User: A lone tryptophan sits in a loop at the binding site of my target, a putative bacterial transcriptional regulator.

The target sequence is: MKVTTKKWDASEYLDSPEMIHEYLQAAFAEGDSELLLAAIGNVAKARGMSEIARKTNLSRQNLYKALGPNGAPKFDTVKKVIEALGCKLAVM

The starting minibinder, 73 residues long, is: NKIVKEILKIMKSSKKLQKAENKMLKQQIPGIEEILEKATEEELYEIVKKVIKNIPPKELRVLIRVAKRLASQ

How do they fit together?

Reply: All structures and binding effects here are computed, with no experimental measurements behind them. That tryptophan, target W8, is surrounded by binder M24, Q28, I55, P56, E59 and L63. Binder helices 2 to 4 meet the target's N-terminal stretch, while helix 5 lies against target E22 to E30. Each candidate is compared with the parent sequence, the best design so far.

User: What does P30A/L63Y do?

Reply: It underperforms in silico. Binder L63 in helix 5 nestles among target W8, Y13 and Y23, whereas tyrosine only grazes Y13. The binder's loop also loses P30's contact with target K6. Either loss could be responsible.

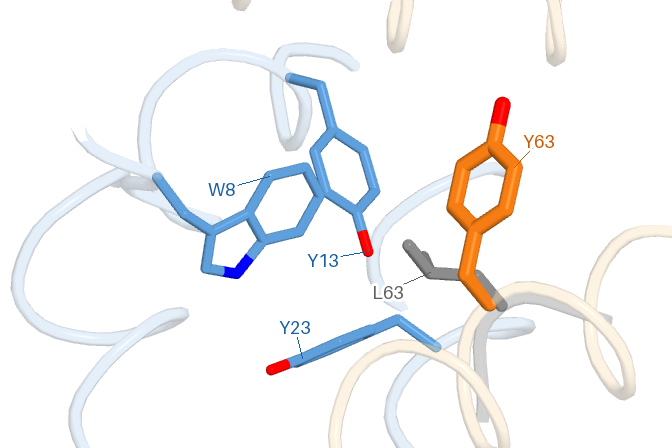
L63Y beside target W8, Y13 and Y23, with the old side chain gray, the new one orange and target residues blue. The close-ups each come from a single predicted structure, whose polar contacts are dashed; the text goes by what most predictions agree on, which may be fewer bonds.

User: And I55M?

Reply: The modelled interaction gets weaker. Both side chains reach target W8 from a binder loop, so the contacts don't explain it. Methionine's greater flexibility may be a cost.

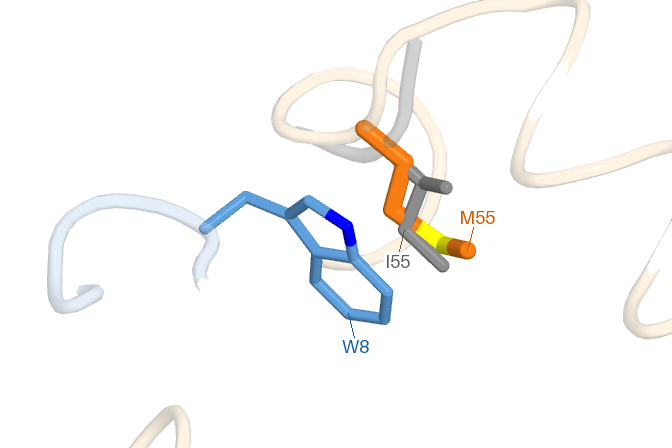
I55M next to target W8.

User: How about Q28N/V66E?

Reply: This candidate underperforms badly in silico and cannot be placed reliably on the target. In the parent sequence, Q28 lies against target W8 and shares a backbone hydrogen bond with target K6, while V66 touches target E22. Asparagine shortens the reach and glutamate may repel E22, but their effects can't be separated.

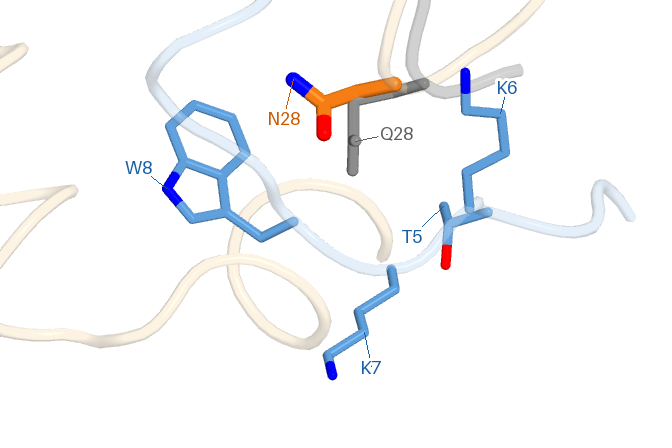
Q28N overlaid on the earlier pose, near target K6 and W8.

User: What happens with N54D/V62W?

Reply: The modelled interaction gets much weaker, leaving no trustworthy binding arrangement. Binder N54 normally hydrogen-bonds to target T5 and the K6 backbone, and aspartate lacks its side-chain donor. Binder V62 fits among target Y23, A26, A27 and L35, where tryptophan is probably too large.

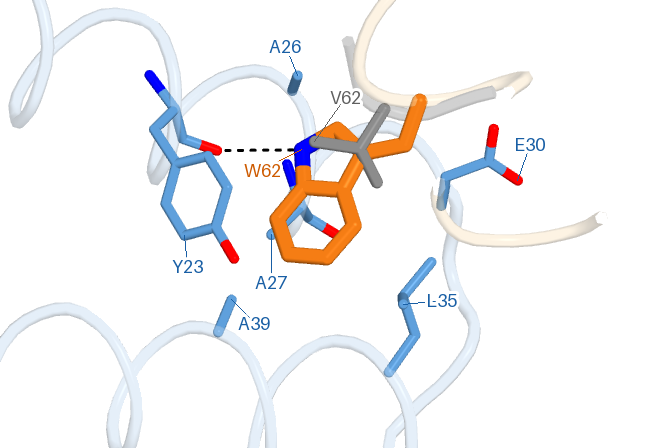
V62W among target Y23, A26, A27 and L35.

User: And K50E/E59M?

Reply: The pair underperforms in silico. Binder position 50 still touches target V3 but loses its hydrogen bond to that backbone. Binder M59 adds contacts with target L35 and A38 while giving up the hydrogen bond to Y23. Extra packing apparently doesn't offset the losses.

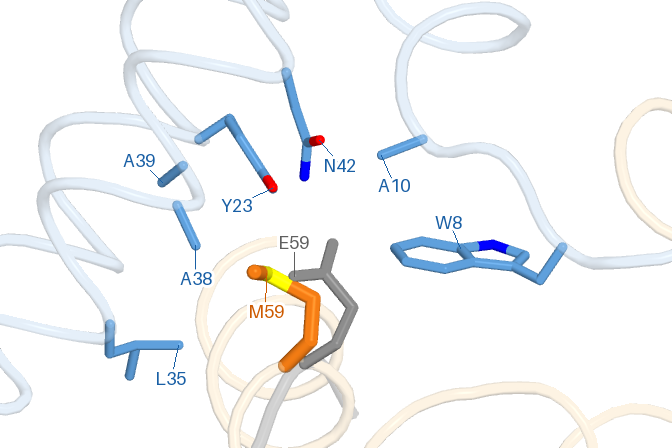
E59M with target W8, Y23, L35 and A38.

User: What about K5Y/I32V?

Reply: It outperforms in silico and becomes the parent sequence. Binder position 5 in helix 1 has no lasting target contact either way, and position 32 in helix 3 loses a faint touch on target V3. Binder E59 gains a hydrogen bond to target W8 but loses packing against Y23, so any benefit looks indirect.

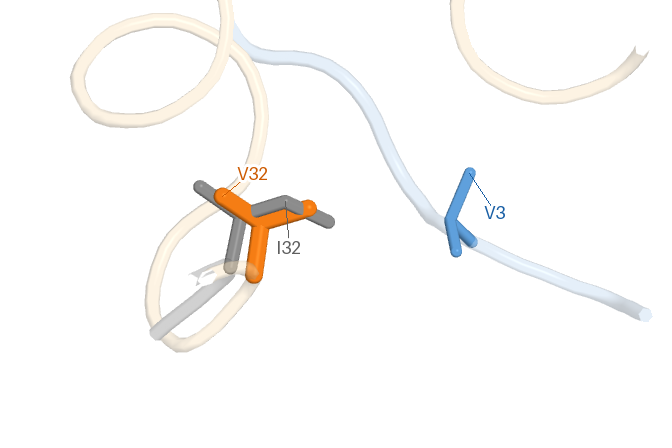
I32V near target V3.

User: How does M24I/I29E fare?

Reply: The modelled interaction becomes far weaker. Binder I24 keeps methionine's contacts with target W8 and Y13. In the binder's loop, E29 trades packing against target T5 for hydrogen bonds to T4. Placing a charge against nonpolar target V3 may cost more than those bonds return.

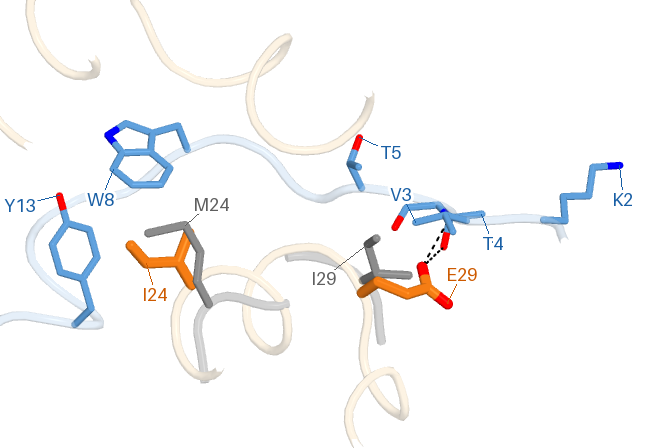
I29E and M24I with target V3, T4, T5, W8 and Y13.

User: And Q27E/Q28F?

Reply: In silico, it underperforms by a wide margin. Binder E27 in helix 2 forms a salt bridge with target K6 but approaches the like-charged target E12. Binder F28 still touches target W8, yet the hydrogen bonds to target K6 and Y13 disappear. Repulsion and lost bonds could both contribute.

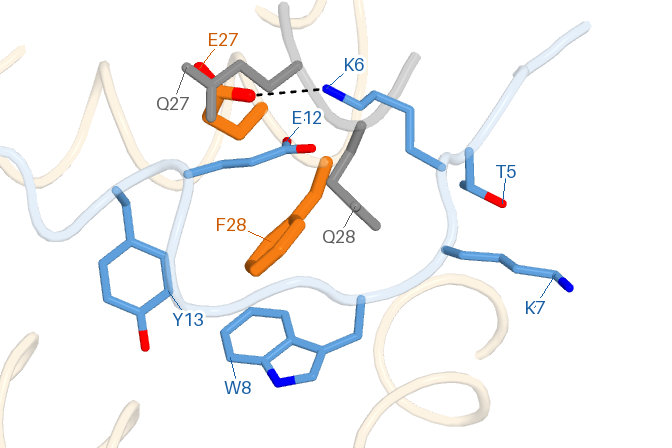
Q28F and Q27E beside target K6, W8, E12 and Y13.

User: What does N22L/I52V do?

Reply: The modelled interaction gets stronger, and both mutations carry forward. Neither position, in helices 2 and 4, holds a target contact before or after. Nearby, binder K23 gains contacts with target Y13 and M19, and binder Q27 hydrogen-bonds to the target K7 backbone. Leucine favors helices more than asparagine does and might steady helix 2, though neither mutation is tested alone.

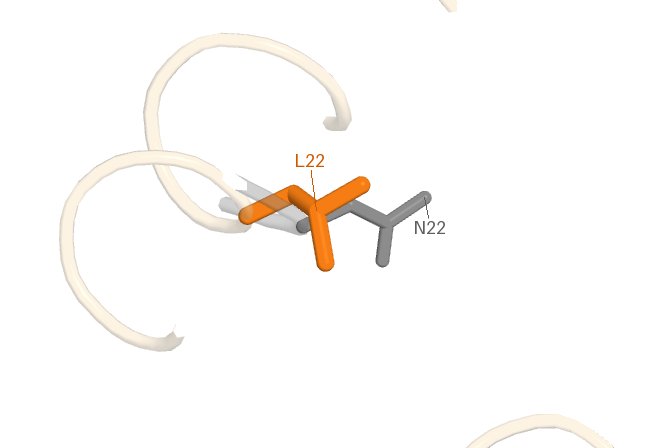
N22L, with the old binder overlaid on the new pose and no target residue close enough to draw.

User: And K19E?

Reply: The modelled interaction is essentially unchanged, so the parent sequence stays. Neither side chain at this helix 2 position engages the target, which may explain why reversing the charge is tolerated.

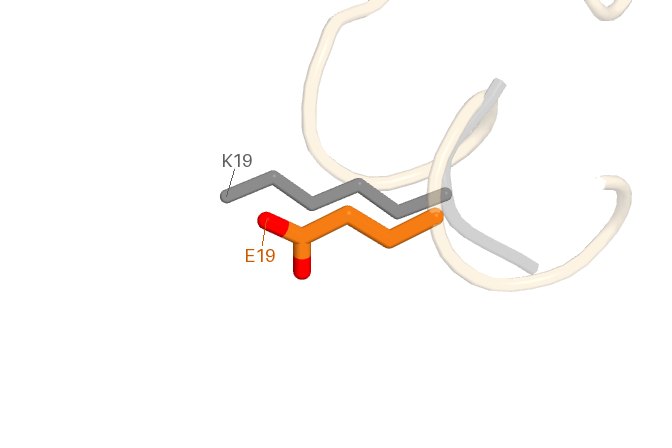
K19E, with no target residue within drawing range.

User: What about L17A?

Reply: This candidate greatly outperforms in silico and becomes the parent sequence. Neither leucine nor alanine here in helix 2 makes a persistent target contact, so the contacts leave the gain unexplained. A change in the binder's internal packing is one possibility.

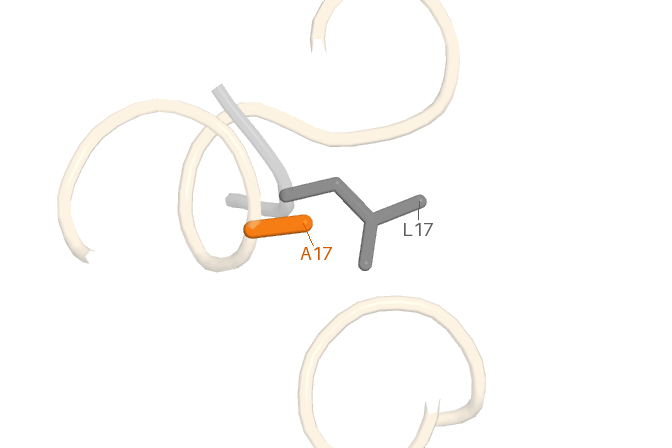
L17A, with no target residue near enough to show.

User: How about Q27F/I29E?

Reply: It underperforms in silico. In the parent sequence, Q27 bonds to the target K7 backbone and rests against W8, D9 and E12, while I29 covers target V3 and T5. Neither replacement maintains contact, and binder Q28 between them loses its backbone pairing with target K6. The whole segment seems to loosen.

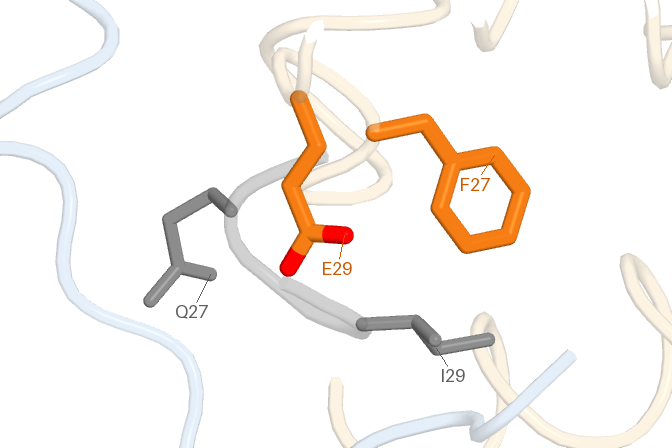
Q27F and I29E, with the old binder overlaid on the new pose and no target residue close enough to draw.

User: And M24G/R61K?

Reply: It performs about the same in silico and isn't kept. Binder G24 scarcely reaches target W8 and Y13, which methionine touches, and binder K61 loses arginine's salt bridge with target E30. A new bridge from binder K58 to target E34 may compensate.

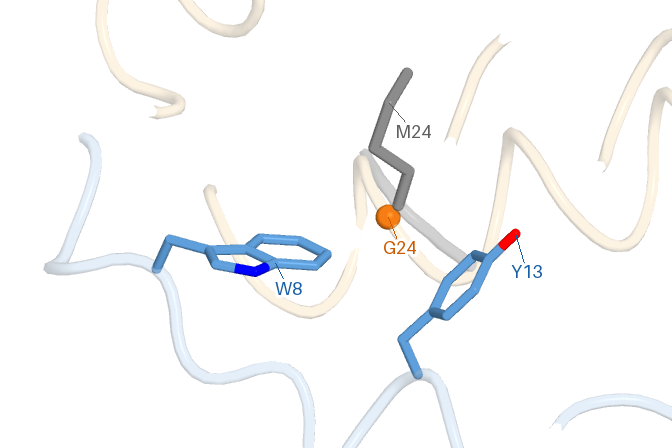
M24G beside target W8 and Y13.

User: What happens with I29V?

Reply: The modelled interaction holds about level, and the parent sequence stays. Valine keeps the loop's contact with target V3 and drops the one with T5, suggesting that a smaller nonpolar side chain suffices.

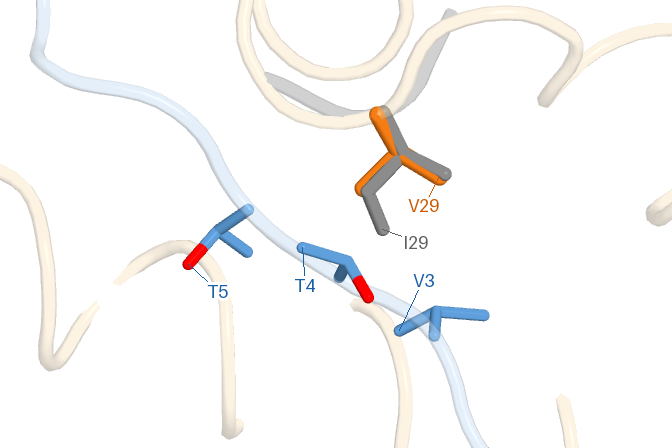
I29V near target V3, T4 and T5.

User: And A20Y/R65F?

Reply: The pair underperforms heavily in silico. Binder Y20 reaches target M19 and E22, where alanine only brushes Y13 and M19, but binder M24 loses target W8 and Y13. In helix 5, F65 still covers target A26 and A29 but cannot form arginine's salt bridge with E30. Crowding and the lost charge pair are both plausible causes.

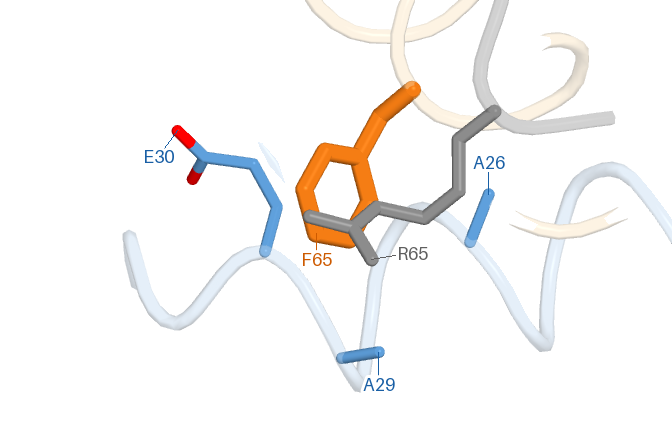
R65F against target A26, A29 and E30.

User: What about N54V/L70F?

Reply: Here the modelled interaction weakens. Binder V54 in helix 4 touches target T5 but lacks asparagine's hydrogen bonds to T5 and the K6 backbone. Binder F70 extends leucine's contact with target E22 to E18 and M19, apparently without compensating.

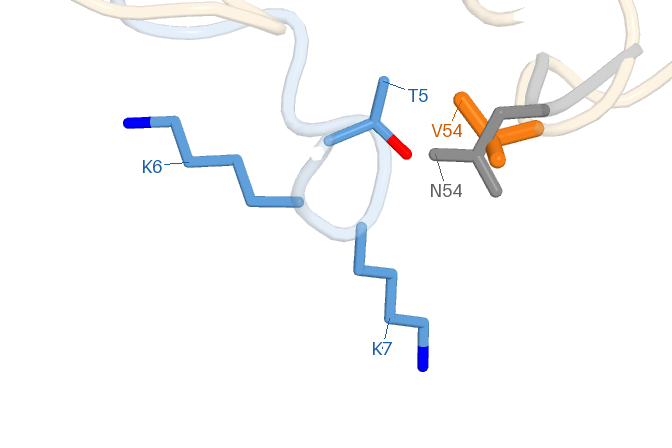
N54V beside target T5, K6 and K7.

User: How does I55V/R69E fare?

Reply: The modelled interaction gets far weaker. Binder position 55 still touches target W8, but position 69 in helix 5 exchanges a salt bridge with target E22 for neighboring negative charges. The binder shifts, and its K23 loses a salt bridge with target D15. Repulsion is a likely cause, although I55V may contribute.

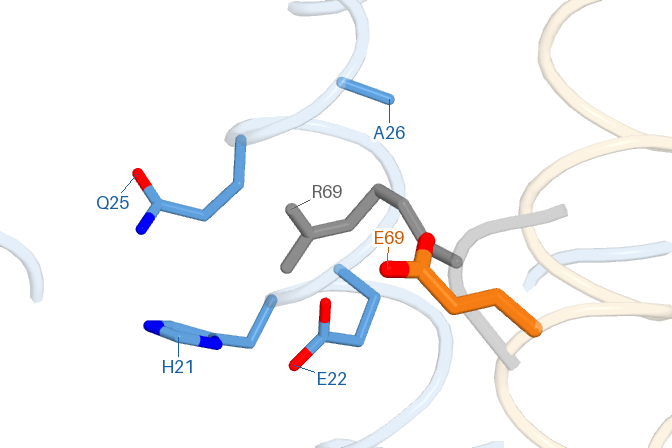
R69E near target E22, Q25 and A26.

User: And V62F?

Reply: It underperforms sharply in silico. Compared with valine, phenylalanine gains target E30 and A39 but loses A26. Binder K58 also loses its salt bridge with target D32, and binder L63 its contact with target Y23. The ring probably keeps helix 5 from seating well, consistent with the V62W candidate.

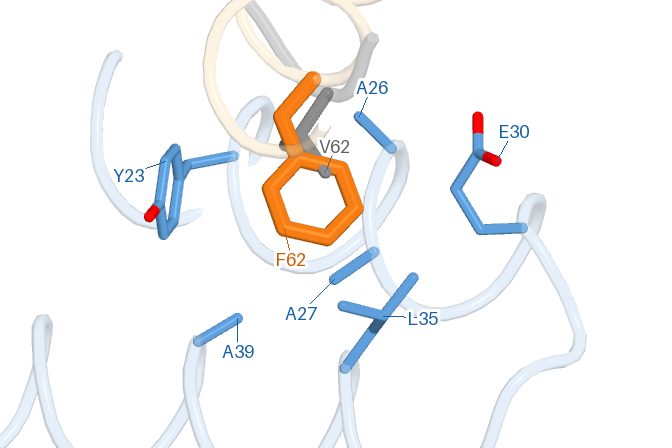
V62F among target Y23, A27, E30, L35 and A39.

User: Which design is best overall?

Reply: The one carrying K5Y/L17A/N22L/I32V/I52V, which far outperforms the start in silico.

Its sequence is: NKIVYEILKIMKSSKKAQKAELKMLKQQIPGVEEILEKATEEELYEIVKKVVKNIPPKELRVLIRVAKRLASQ

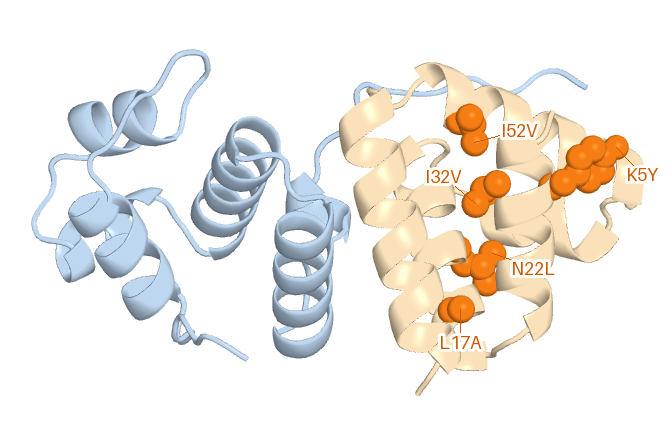
The final complex, with the target pale blue, the binder pale orange and side chains that differ from the start as orange spheres.

User: So what does this target want from a binder?

Reply: The predictions favor enclosing target W8 with binder Q27, Q28, I55, E59 and L63, combining aliphatic packing with hydrogen bonds. Along the target's N-terminal stretch, they favor donors such as binder K50 and N54, and isoleucine or valine at binder position 29. Against the target's helical face, they favor a compact binder V62, with binder R65 and R69 pairing with target E30 and E22. Most of these preferences are inferred from paired mutations, although those at 29, 55 and 62 also have single-mutation support.

They argue against large rings at binder position 62, methionine at 55, acidic side chains beside target E12 or E22, and trading hydrogen bonds for nonpolar contact. Every predicted gain comes from positions without stable target contacts, so the predictions favor preserving the interface while varying the helices that support it.